How can a small protein grip a helical surface where greasy side chains lie among charged ones? It must cover the former without stranding the latter away from water or a partner. That is the problem posed by the RNA polymerase sigma factor 70 region 4 type 2 domain-containing protein of Dyella japonica DSM 16301.

Target sequence: MKTRSHREQDTEAMDRLLLKRIADGDRDALATLYYNYHERLCEFLYRLTRHAEIIDEVINECFWVVWQKASEFRQASPVSISILGIAYRAGLKALHRRGAELIDGDCFTQDLTPAPNAGKHCQLRDRITHGLARLTADQRLVFELVYGAGHSLDDIATITGIPLCTVKARLLQAKASLRHVLPFLAGD

Starting 65-residue minibinder: MSSDEVLYYLAKLIRMFAEDGKLTLEDLDEIEEFINELKGSATRPIYQYAMTVAKIERRRLEAKQ

Modelled complex:
């Protein structure tokens, strides 16, 4: 509540100070910022890419950009949102390189198909699995950032560079696809 | 999907339905029963996370009475 809001303001102020030191060539400040964001970036990049094996390389690329651009961070956006934006772009590039390097295998497509029958006591498991499988990657990312990470739609637009109206449309489409996953929960 | 993944996404669905004002105490009864059925196959931290989200939303609904 107010304690969390105050703590978030303190974190932003500390991140700004680290960025100023990074802009002055302070490698210890860079390492500190890296340590502070590593877990959050792992979670974000896994949500984005679904490939745990590329996360370390993307984080390293993200912090290379932070090192090069530290003096150029905008005052209008929180440091955390700017870092997630850099990670988003680096993550998409890594996916593109990996997609171009993946041979024909389709291993993730094969493995992403849910089992048709998860058992009679797991009908809800099937509905959740099938509902999520129907979302586009873009829709799923927006859903996860809102309800898993607690990001506002404005934050998501800043992170992704996607217009706010498109982010809203993706969320509405995701929710429409998911409203039938829990039929005893859905009001008409 | 593994039991951990199912419970992780179920927690997000609970939040989505609660935000939309569509979550009822009866829904939460079914959801908590489902989470309990997965207790043996999910890791303890994920089971506890999903149950905590459900219990938080139950308290919010009960407070509105």
């Amino acid at each position: 509540m107010k304690t969390r809001s105050h703590r978030e303001q303190d974190t932003e102020a500390m991140d700004r100070l680290l960025l100023k030191r990074i802009a002055d060539g302070d490698r210890d400040a860079l390492a500190t910022l890296y340590y502070n964001y590593h877990e959050r970036l792992c979670e974000f990049l896994y949500r984005l890419t679904r490939h745990a094996e590329i996360i370390d390389e993307v984080i390293n690329e993200c912090f290379w950009v932070v090192w090069q651009k530290a003096s150029e961070f905008r005052q209008a956006s929180p440091v955390s949102i700017s870092i997630l934006g850099i990670a988003y772009r680096a993550g998409l590039k890594a996916l593109h390189r990996r997609g171009a390097e993946l041979i024909d295998g389709d291993c993730f497509t094969q493995d992403l198909t849910p089992a048709p029958n998860a058992g009679k006591h797991c009908q809800l498991r099937d509905r959740i699995t099938h509902g999520l499988a129907r979302l586009t990657a873009d829709q799923r990312l927006v859903f996860e950032l809102v309800y898993g990470a607690g990001h506002s739609l404005d934050d998501i637009a800043t992170i992704t560079g996607i217009p706010l109206c498109t982010v809203k449309a993706r969320l509405l489409q995701a929710k429409a696809s998911l409203r039938h996953v829990l039929p005893f929960l859905a009001g008409d | 999907m593994s039991s951990d993944e199912v419970l992780y996404y179920l927690a997000k669905l609970i939040r989505m339905f609660a935000e939309d004002g569509k979550l009822t105490l009866e829904d939460l009864d079914e959801i908590e029963e489902f989470i309990n059925e997965l207790k043996g196959s999910a890791t303890r931290p994920i089971y506890q996370y999903a149950m905590t989200v459900a219990k938080i939303e139950r308290r919010r609904l009960e407070a509105k009475q």

Every structure and binding effect described here is predicted by computation, not measured. Each candidate makes substitutions in the binder and is compared with the running best, initially the starting design.

## Candidate 1

Gain, loss or no change from Val6 to Thr with Arg15 to Trp? A large predicted loss.

On the binder's first helix, Val6 rests against the target's Arg125, while Arg15 lies on the target's Tyr147 and hydrogen-bonds to its backbone. Tryptophan may be unable to copy arginine's flexible reach, but the candidate has no reliable docked structure to check.

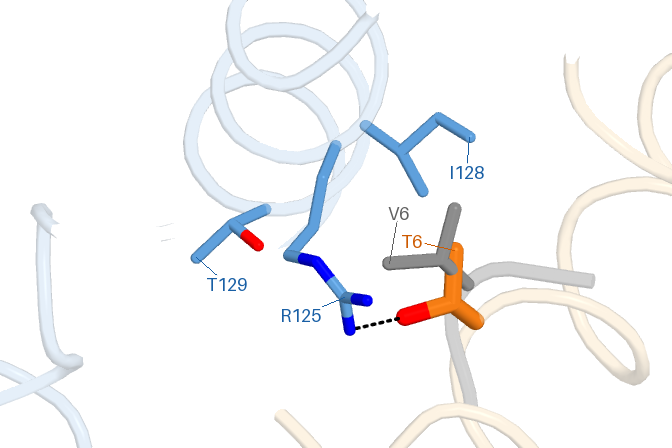
Val6 to Thr near Arg125, Ile128 and Thr129, with the old side chain gray, the new one orange and target residues blue. Each close-up shows one of several predicted models, with close polar atoms joined by dashes; a bond that most other predictions lack is treated as absent in the text.

## Candidate 2

What do Met16 to Asp, Phe17 to Tyr and Glu37 to Val do to predicted affinity? They reduce it sharply.

Met16 nestles among the target's Phe143, Tyr147, Lys175 and Leu178, and Phe17 covers its Arg179, Leu182 and Leu185. Glu37, on the second helix, is peripheral. No convincing complex forms, plausibly because aspartate brings a charge into largely nonpolar surroundings.

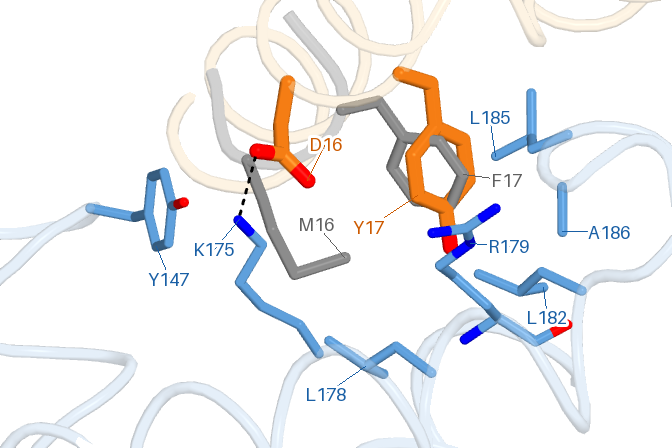
Phe17 to Tyr and Met16 to Asp near the target's Tyr147, Lys175, Leu178 and Leu182.

## Candidate 3

Is the candidate with Tyr9 to Asp, Leu10 to Val and Met16 to Tyr a weaker or stronger partner? Much weaker, the prediction suggests.

Tyr9 covers the target's Leu132 and hydrogen-bonds to its Arg50 and Glu144, while Leu10 meets its Ile128. Aspartate could repel Glu144, valine shortens the reach, and position 16 gains a hydroxyl. With the docking uncertain, any could be responsible.

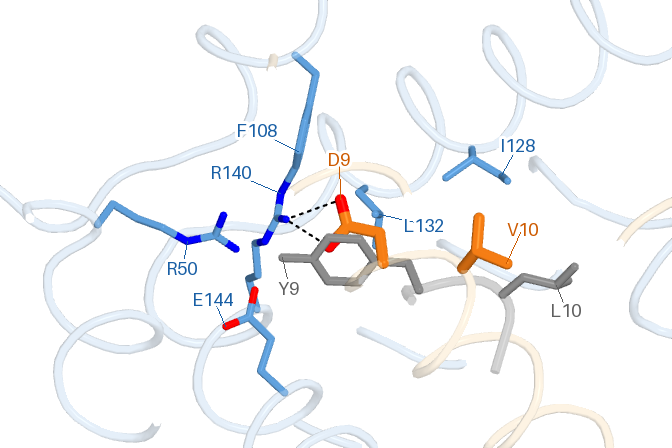
Tyr9 to Asp and Leu10 to Val near the target's Arg50, Ile128, Leu132 and Glu144.

## Candidate 4

Do Leu13 to Tyr, Arg15 to Glu and Leu38 to Phe bring a gain, a loss or neither? A heavy computed loss.

Leu13 fits against the target's Ile128, Phe143 and Leu178, whereas Leu38 only grazes its Arg125. Tyrosine may crowd that oily patch, and glutamate cannot donate Arg15's hydrogen bond. No dependable binding arrangement emerges to separate these possibilities.

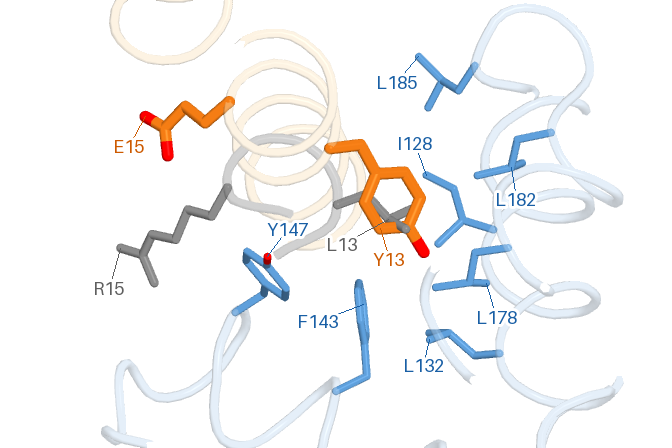
Leu13 to Tyr and Arg15 to Glu near the target's Ile128, Phe143, Tyr147 and Leu178.

## Candidate 5

How do Asp20 to Ser and Phe34 to Trp affect expected affinity? They lower it.

Serine gives up Asp20's salt bridge to the target's Lys175. On the second helix, Phe34 lies against the target's Leu124 and Arg125; tryptophan keeps Leu124 but trades Arg125 for Lys120 and Phe184. Either the missing charge or the larger ring could be the cost.

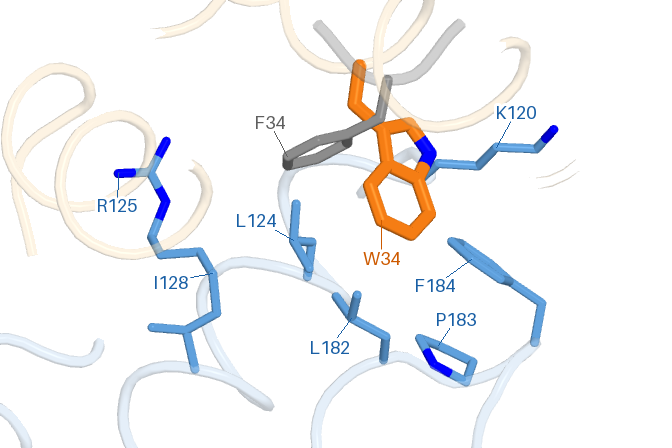
Phe34 to Trp near the target's Lys120, Leu124, Arg125 and Phe184.

## Candidate 6

Do Asp20 to Pro, Glu30 to Asp and Phe34 to Asn make a weaker or stronger partner? Far weaker, as modelled.

The binder finds no clear placement. Proline may distort the first helix's end, aspartate shortens the side chain touching the target's Phe184, and asparagine offers the target's Leu124 little nonpolar surface.

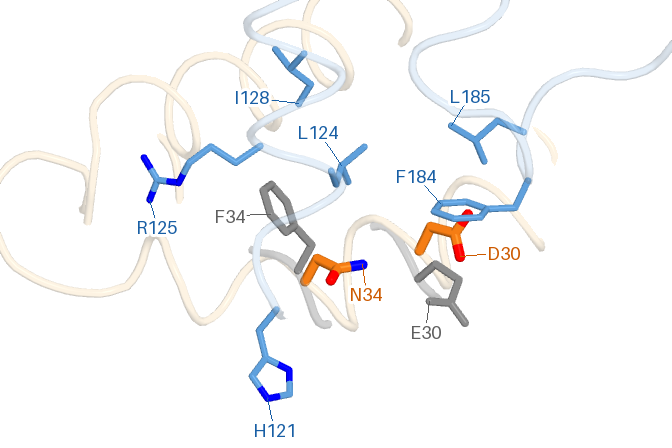
Phe34 to Asn and Glu30 to Asp, laid onto the earlier design's pose, near the target's Leu124, Arg125 and Phe184.

## Candidate 7

Gain, loss or no change from Tyr9 to Phe with Phe17 to Tyr? Essentially no predicted change, so the running best stays.

Phe9 loses the hydrogen bonds to the target's Arg50 and Glu144 but settles against its Ile128, Leu132, Phe143 and Leu178, while the binder's Leu13 loses some packing. Tyr17 hydrogen-bonds to the target's backbone at Leu178, Arg179 and Leu182. These exchanges may roughly cancel.

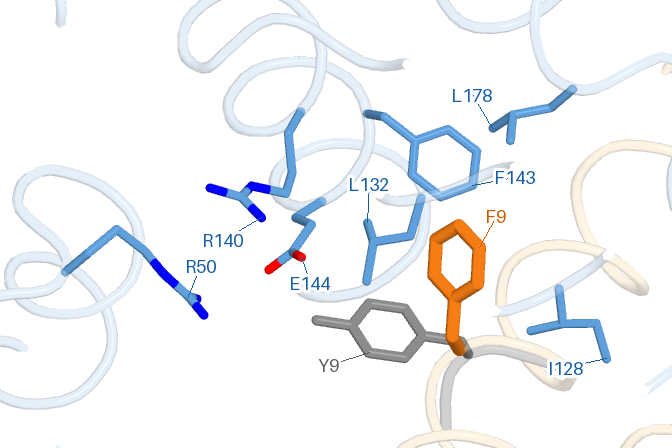
Tyr9 to Phe near the target's Arg50, Leu132, Phe143 and Glu144.

## Candidate 8

What happens to computed affinity with Val6 to Thr and Leu23 to Ile? It hardly moves, and neither substitution is kept.

Threonine, shaped much like valine, still rests on the target's Arg125. In the loop between the binder's helices, Ile23 lets go of the target's Leu185. Since Thr6 is tolerated here, Arg15 to Trp becomes the likelier cause of candidate 1's loss.

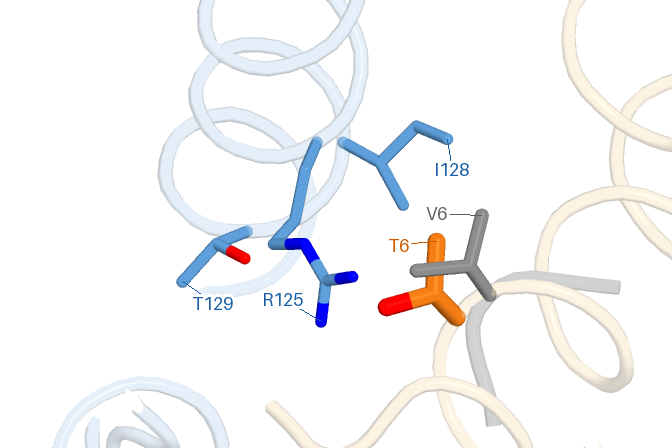
Val6 to Thr beside the target's Arg125, Ile128 and Thr129.

## Candidate 9

Is the binder weaker or stronger with Tyr9 to Ile and Leu38 to Phe? Much weaker, by prediction.

Ile9 touches the target's Ile128 and Leu132 but forfeits tyrosine's hydrogen bonds. Phe9 also lacks those bonds, yet reaches the target's Phe143 and Leu178, so an aromatic ring may matter more than the hydroxyl. Phe38, now against the target's His121, could also contribute.

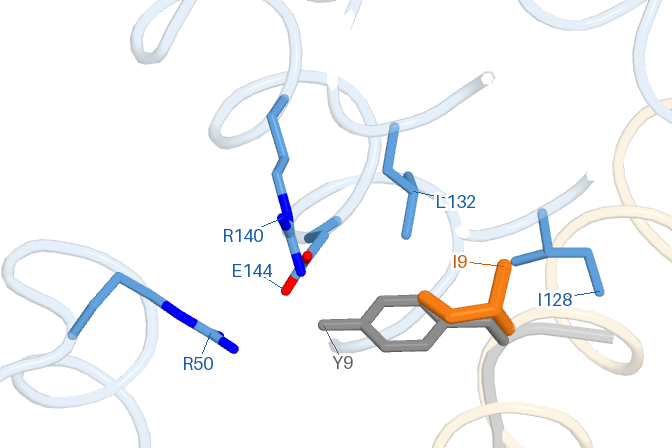
Tyr9 to Ile near the target's Arg50, Ile128, Leu132 and Glu144.

## Candidate 10

Is there a gain, a loss or no change from Leu13 to Tyr with Glu37 to Gln? A large modelled loss.

As in candidate 4, a binder carrying Tyr13 has no trustworthy docked position. Glu37 merely brushes the target's His121 and glutamine is a mild replacement, so suspicion falls on tyrosine's bulk and hydroxyl in leucine's nonpolar niche.

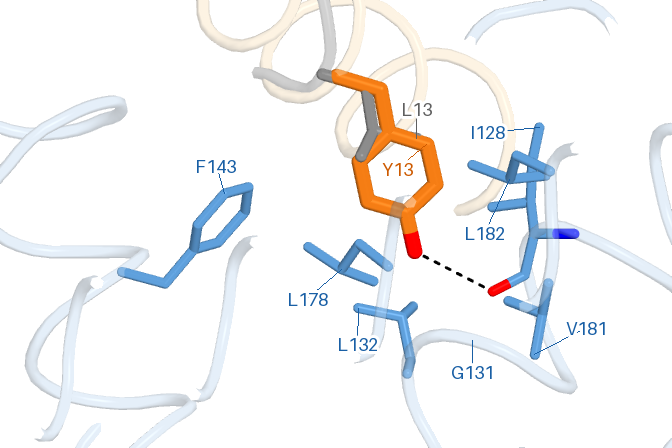
Leu13 to Tyr among the target's Ile128, Phe143 and Leu178.

## Candidate 11

What do Leu23 to Trp and Phe34 to Leu do to expected affinity? They reduce it.

Despite its size, Trp23 only skims the target's Leu185. Leu34 keeps the target's Leu124 and adds Lys120 but leaves Arg125, just as Trp34 does. Phenylalanine may fit this spot best, although neither replacement is tested alone.

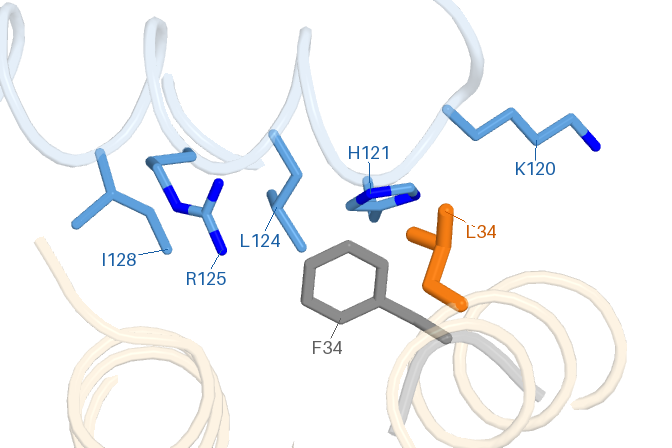
Phe34 to Leu near the target's Lys120, Leu124 and Arg125.

## Candidate 12

Weaker or stronger with Ser2 to Phe, Arg15 to Ala and Glu30 to Gly? Far weaker, the computation indicates.

No credible complex results. Ser2, near the binder's tip, scarcely meets the target's Arg125. Alanine removes Arg15's hold on the target's Tyr147, and glycine removes the side chain facing its Phe184. Arg15 is a recurring suspect, though always changed in company.

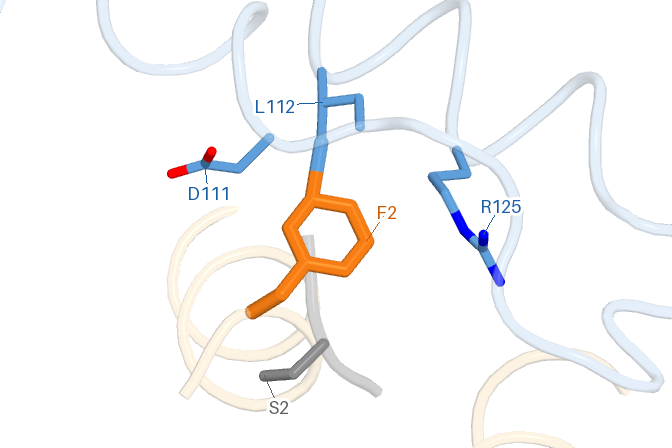
Ser2 to Phe near the target's Asp111, Leu112 and Arg125.

## Candidate 13

Gain, loss or no change from Val6 to Ala with Leu23 to Ala? A predicted loss.

Ala6 hardly reaches the target's Arg125 and Ile128, and Ala23 no longer holds its Leu185. Candidate 8 gives up that Leu185 contact at little cost, which points tentatively to lost bulk at position 6.

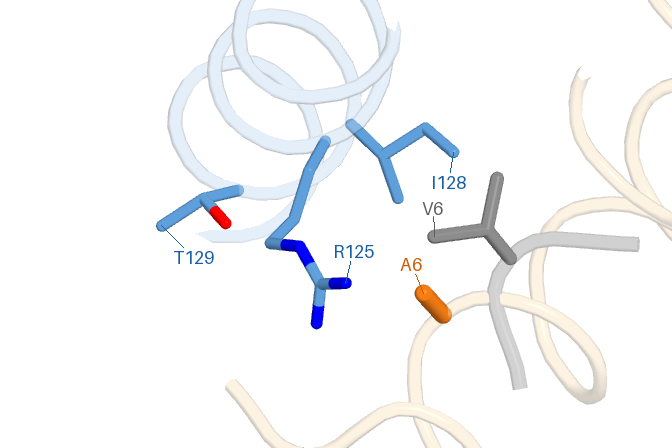
Val6 to Ala near the target's Arg125, Ile128 and Thr129.

## Candidate 14

How does computed affinity respond to Val6 to Ile, Met16 to Phe and Phe17 to His? It rises, and this candidate becomes the running best.

Ile6 keeps the target's Arg125 and extends to Ile128. Phe16 retains methionine's partners and adds the target's Arg179. His17 hydrogen-bonds to the target's backbone at Leu178 and Arg179 and touches Pro183. The binder's Leu10, Leu13 and Ile14 also close onto the target's Leu182.

Fuller packing and new hydrogen bonds seem to outweigh the loss of Asp20's salt bridge, but the credit cannot be divided.

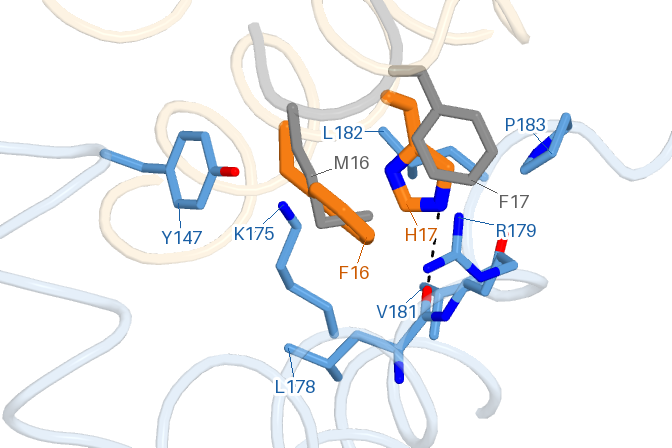
Met16 to Phe and Phe17 to His near the target's Tyr147, Leu178, Arg179 and Pro183.

## Candidate 15

Do Tyr8 to Asp, Leu10 to Tyr and Arg15 to Ser give a weaker or stronger partner? A much weaker one, as predicted.

In the running best, Tyr8 lies against the target's Arg47 and hydrogen-bonds to its Glu144, which aspartate could repel. Tyr10 may crowd the target's Ile128 and Leu182, and Ser15 is probably too short to cover its Tyr147. The docking is too uncertain to say more.

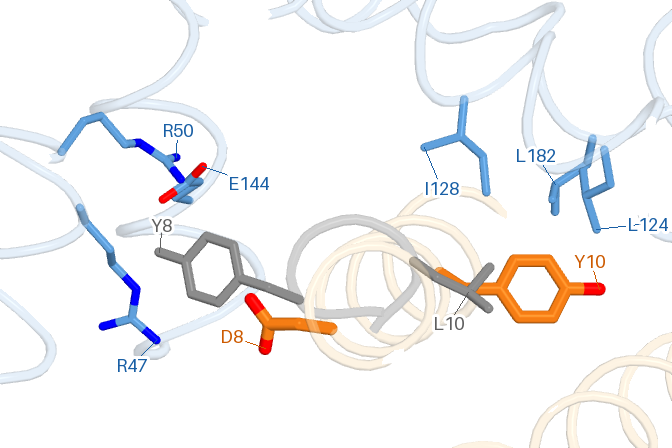
Leu10 to Tyr and Tyr8 to Asp near the target's Arg47, Ile128, Glu144 and Leu182.

## Candidate 16

Gain, loss or no change from Lys12 to Arg with Glu30 to Gly? A computed gain, and both substitutions join the running best.

Arg12 keeps lysine's contacts with the target's Tyr147 and Gly148 but leaves Glu144. Gly30 surrenders a salt bridge to the target's Lys120 and a hydrogen bond to its His121. These losses do not explain the gain. New bonds elsewhere might: the binder's Glu5 pairs with the target's Arg47, and the binder's Glu33 hydrogen-bonds to His121.

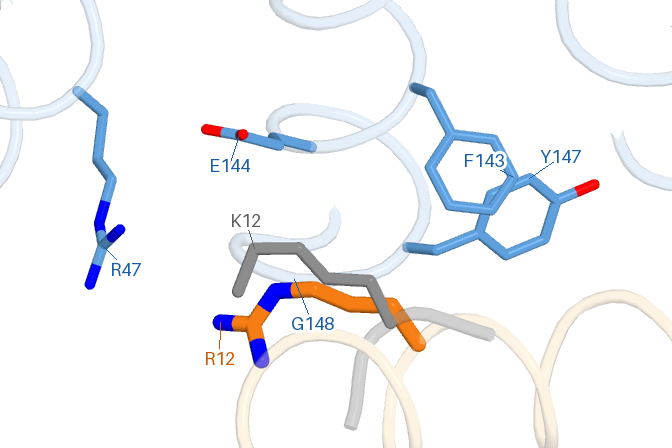
Lys12 to Arg near the target's Glu144, Tyr147 and Gly148.

## Candidate 17

What do Arg12 to Ala and Ile14 to Thr do to predicted affinity? They raise it, and both are kept.

Ala12 touches only the target's Tyr147, and Thr14 largely withdraws from its Leu182. Meanwhile the binder's Glu26 and Ile31 meet the target's Ala186 and Leu185, respectively. Smaller side chains may let the helices settle differently, but the contacts give no clear explanation.

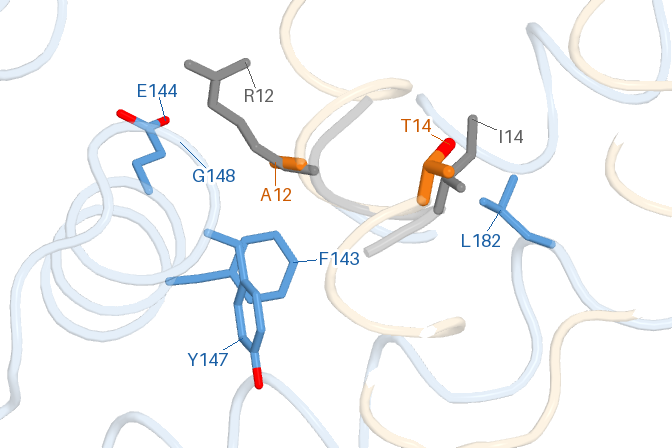
Arg12 to Ala and Ile14 to Thr near the target's Tyr147, Gly148 and Leu182.

## What the target wants

Candidate 17 is the overall best, carrying Ile6, Ala12, Thr14, Phe16, His17 and Gly30. Its interface is modelled with confidence, and its predicted binding far exceeds the starting design's.

Final sequence: MSSDEILYYLAALTRFHAEDGKLTLEDLDGIEEFINELKGSATRPIYQYAMTVAKIERRRLEAKQ

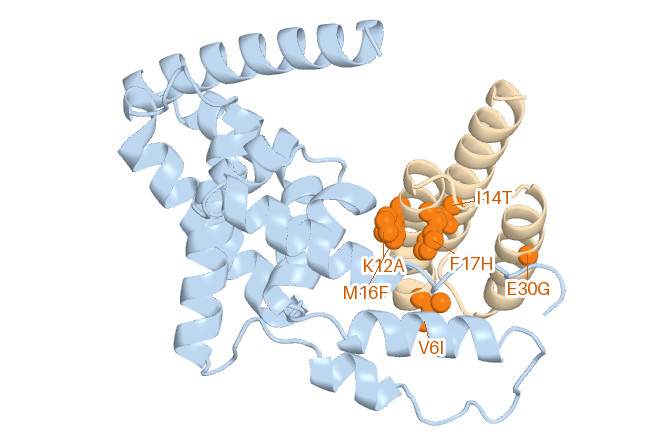
The final complex, with the target pale blue, the binder pale orange and side chains that differ from the start as orange spheres.

The predictions favor a first helix that lays nonpolar side chains along the target's Ile128, Leu132, Phe143, Leu178 and Leu182: isoleucine at binder position 6, an aromatic ring at 9, leucines at 10 and 13, and phenylalanine at 16. They also favor hydrogen-bond donors facing the target's backbone, with Arg15 at Tyr147 and His17 at Leu178 and Arg179. On the second helix, Phe34 covers the target's Leu124 and Arg125. Binder positions 12, 14 and 30 need no long side chain.

The changes to avoid are those that accompany predicted losses: aspartate at 8, 9 or 16, tyrosine at 10, 13 or 16, alanine at 6, isoleucine at 9, and replacing Arg15 or Phe34. Because substitutions are always tested together, each of these preferences remains an inference.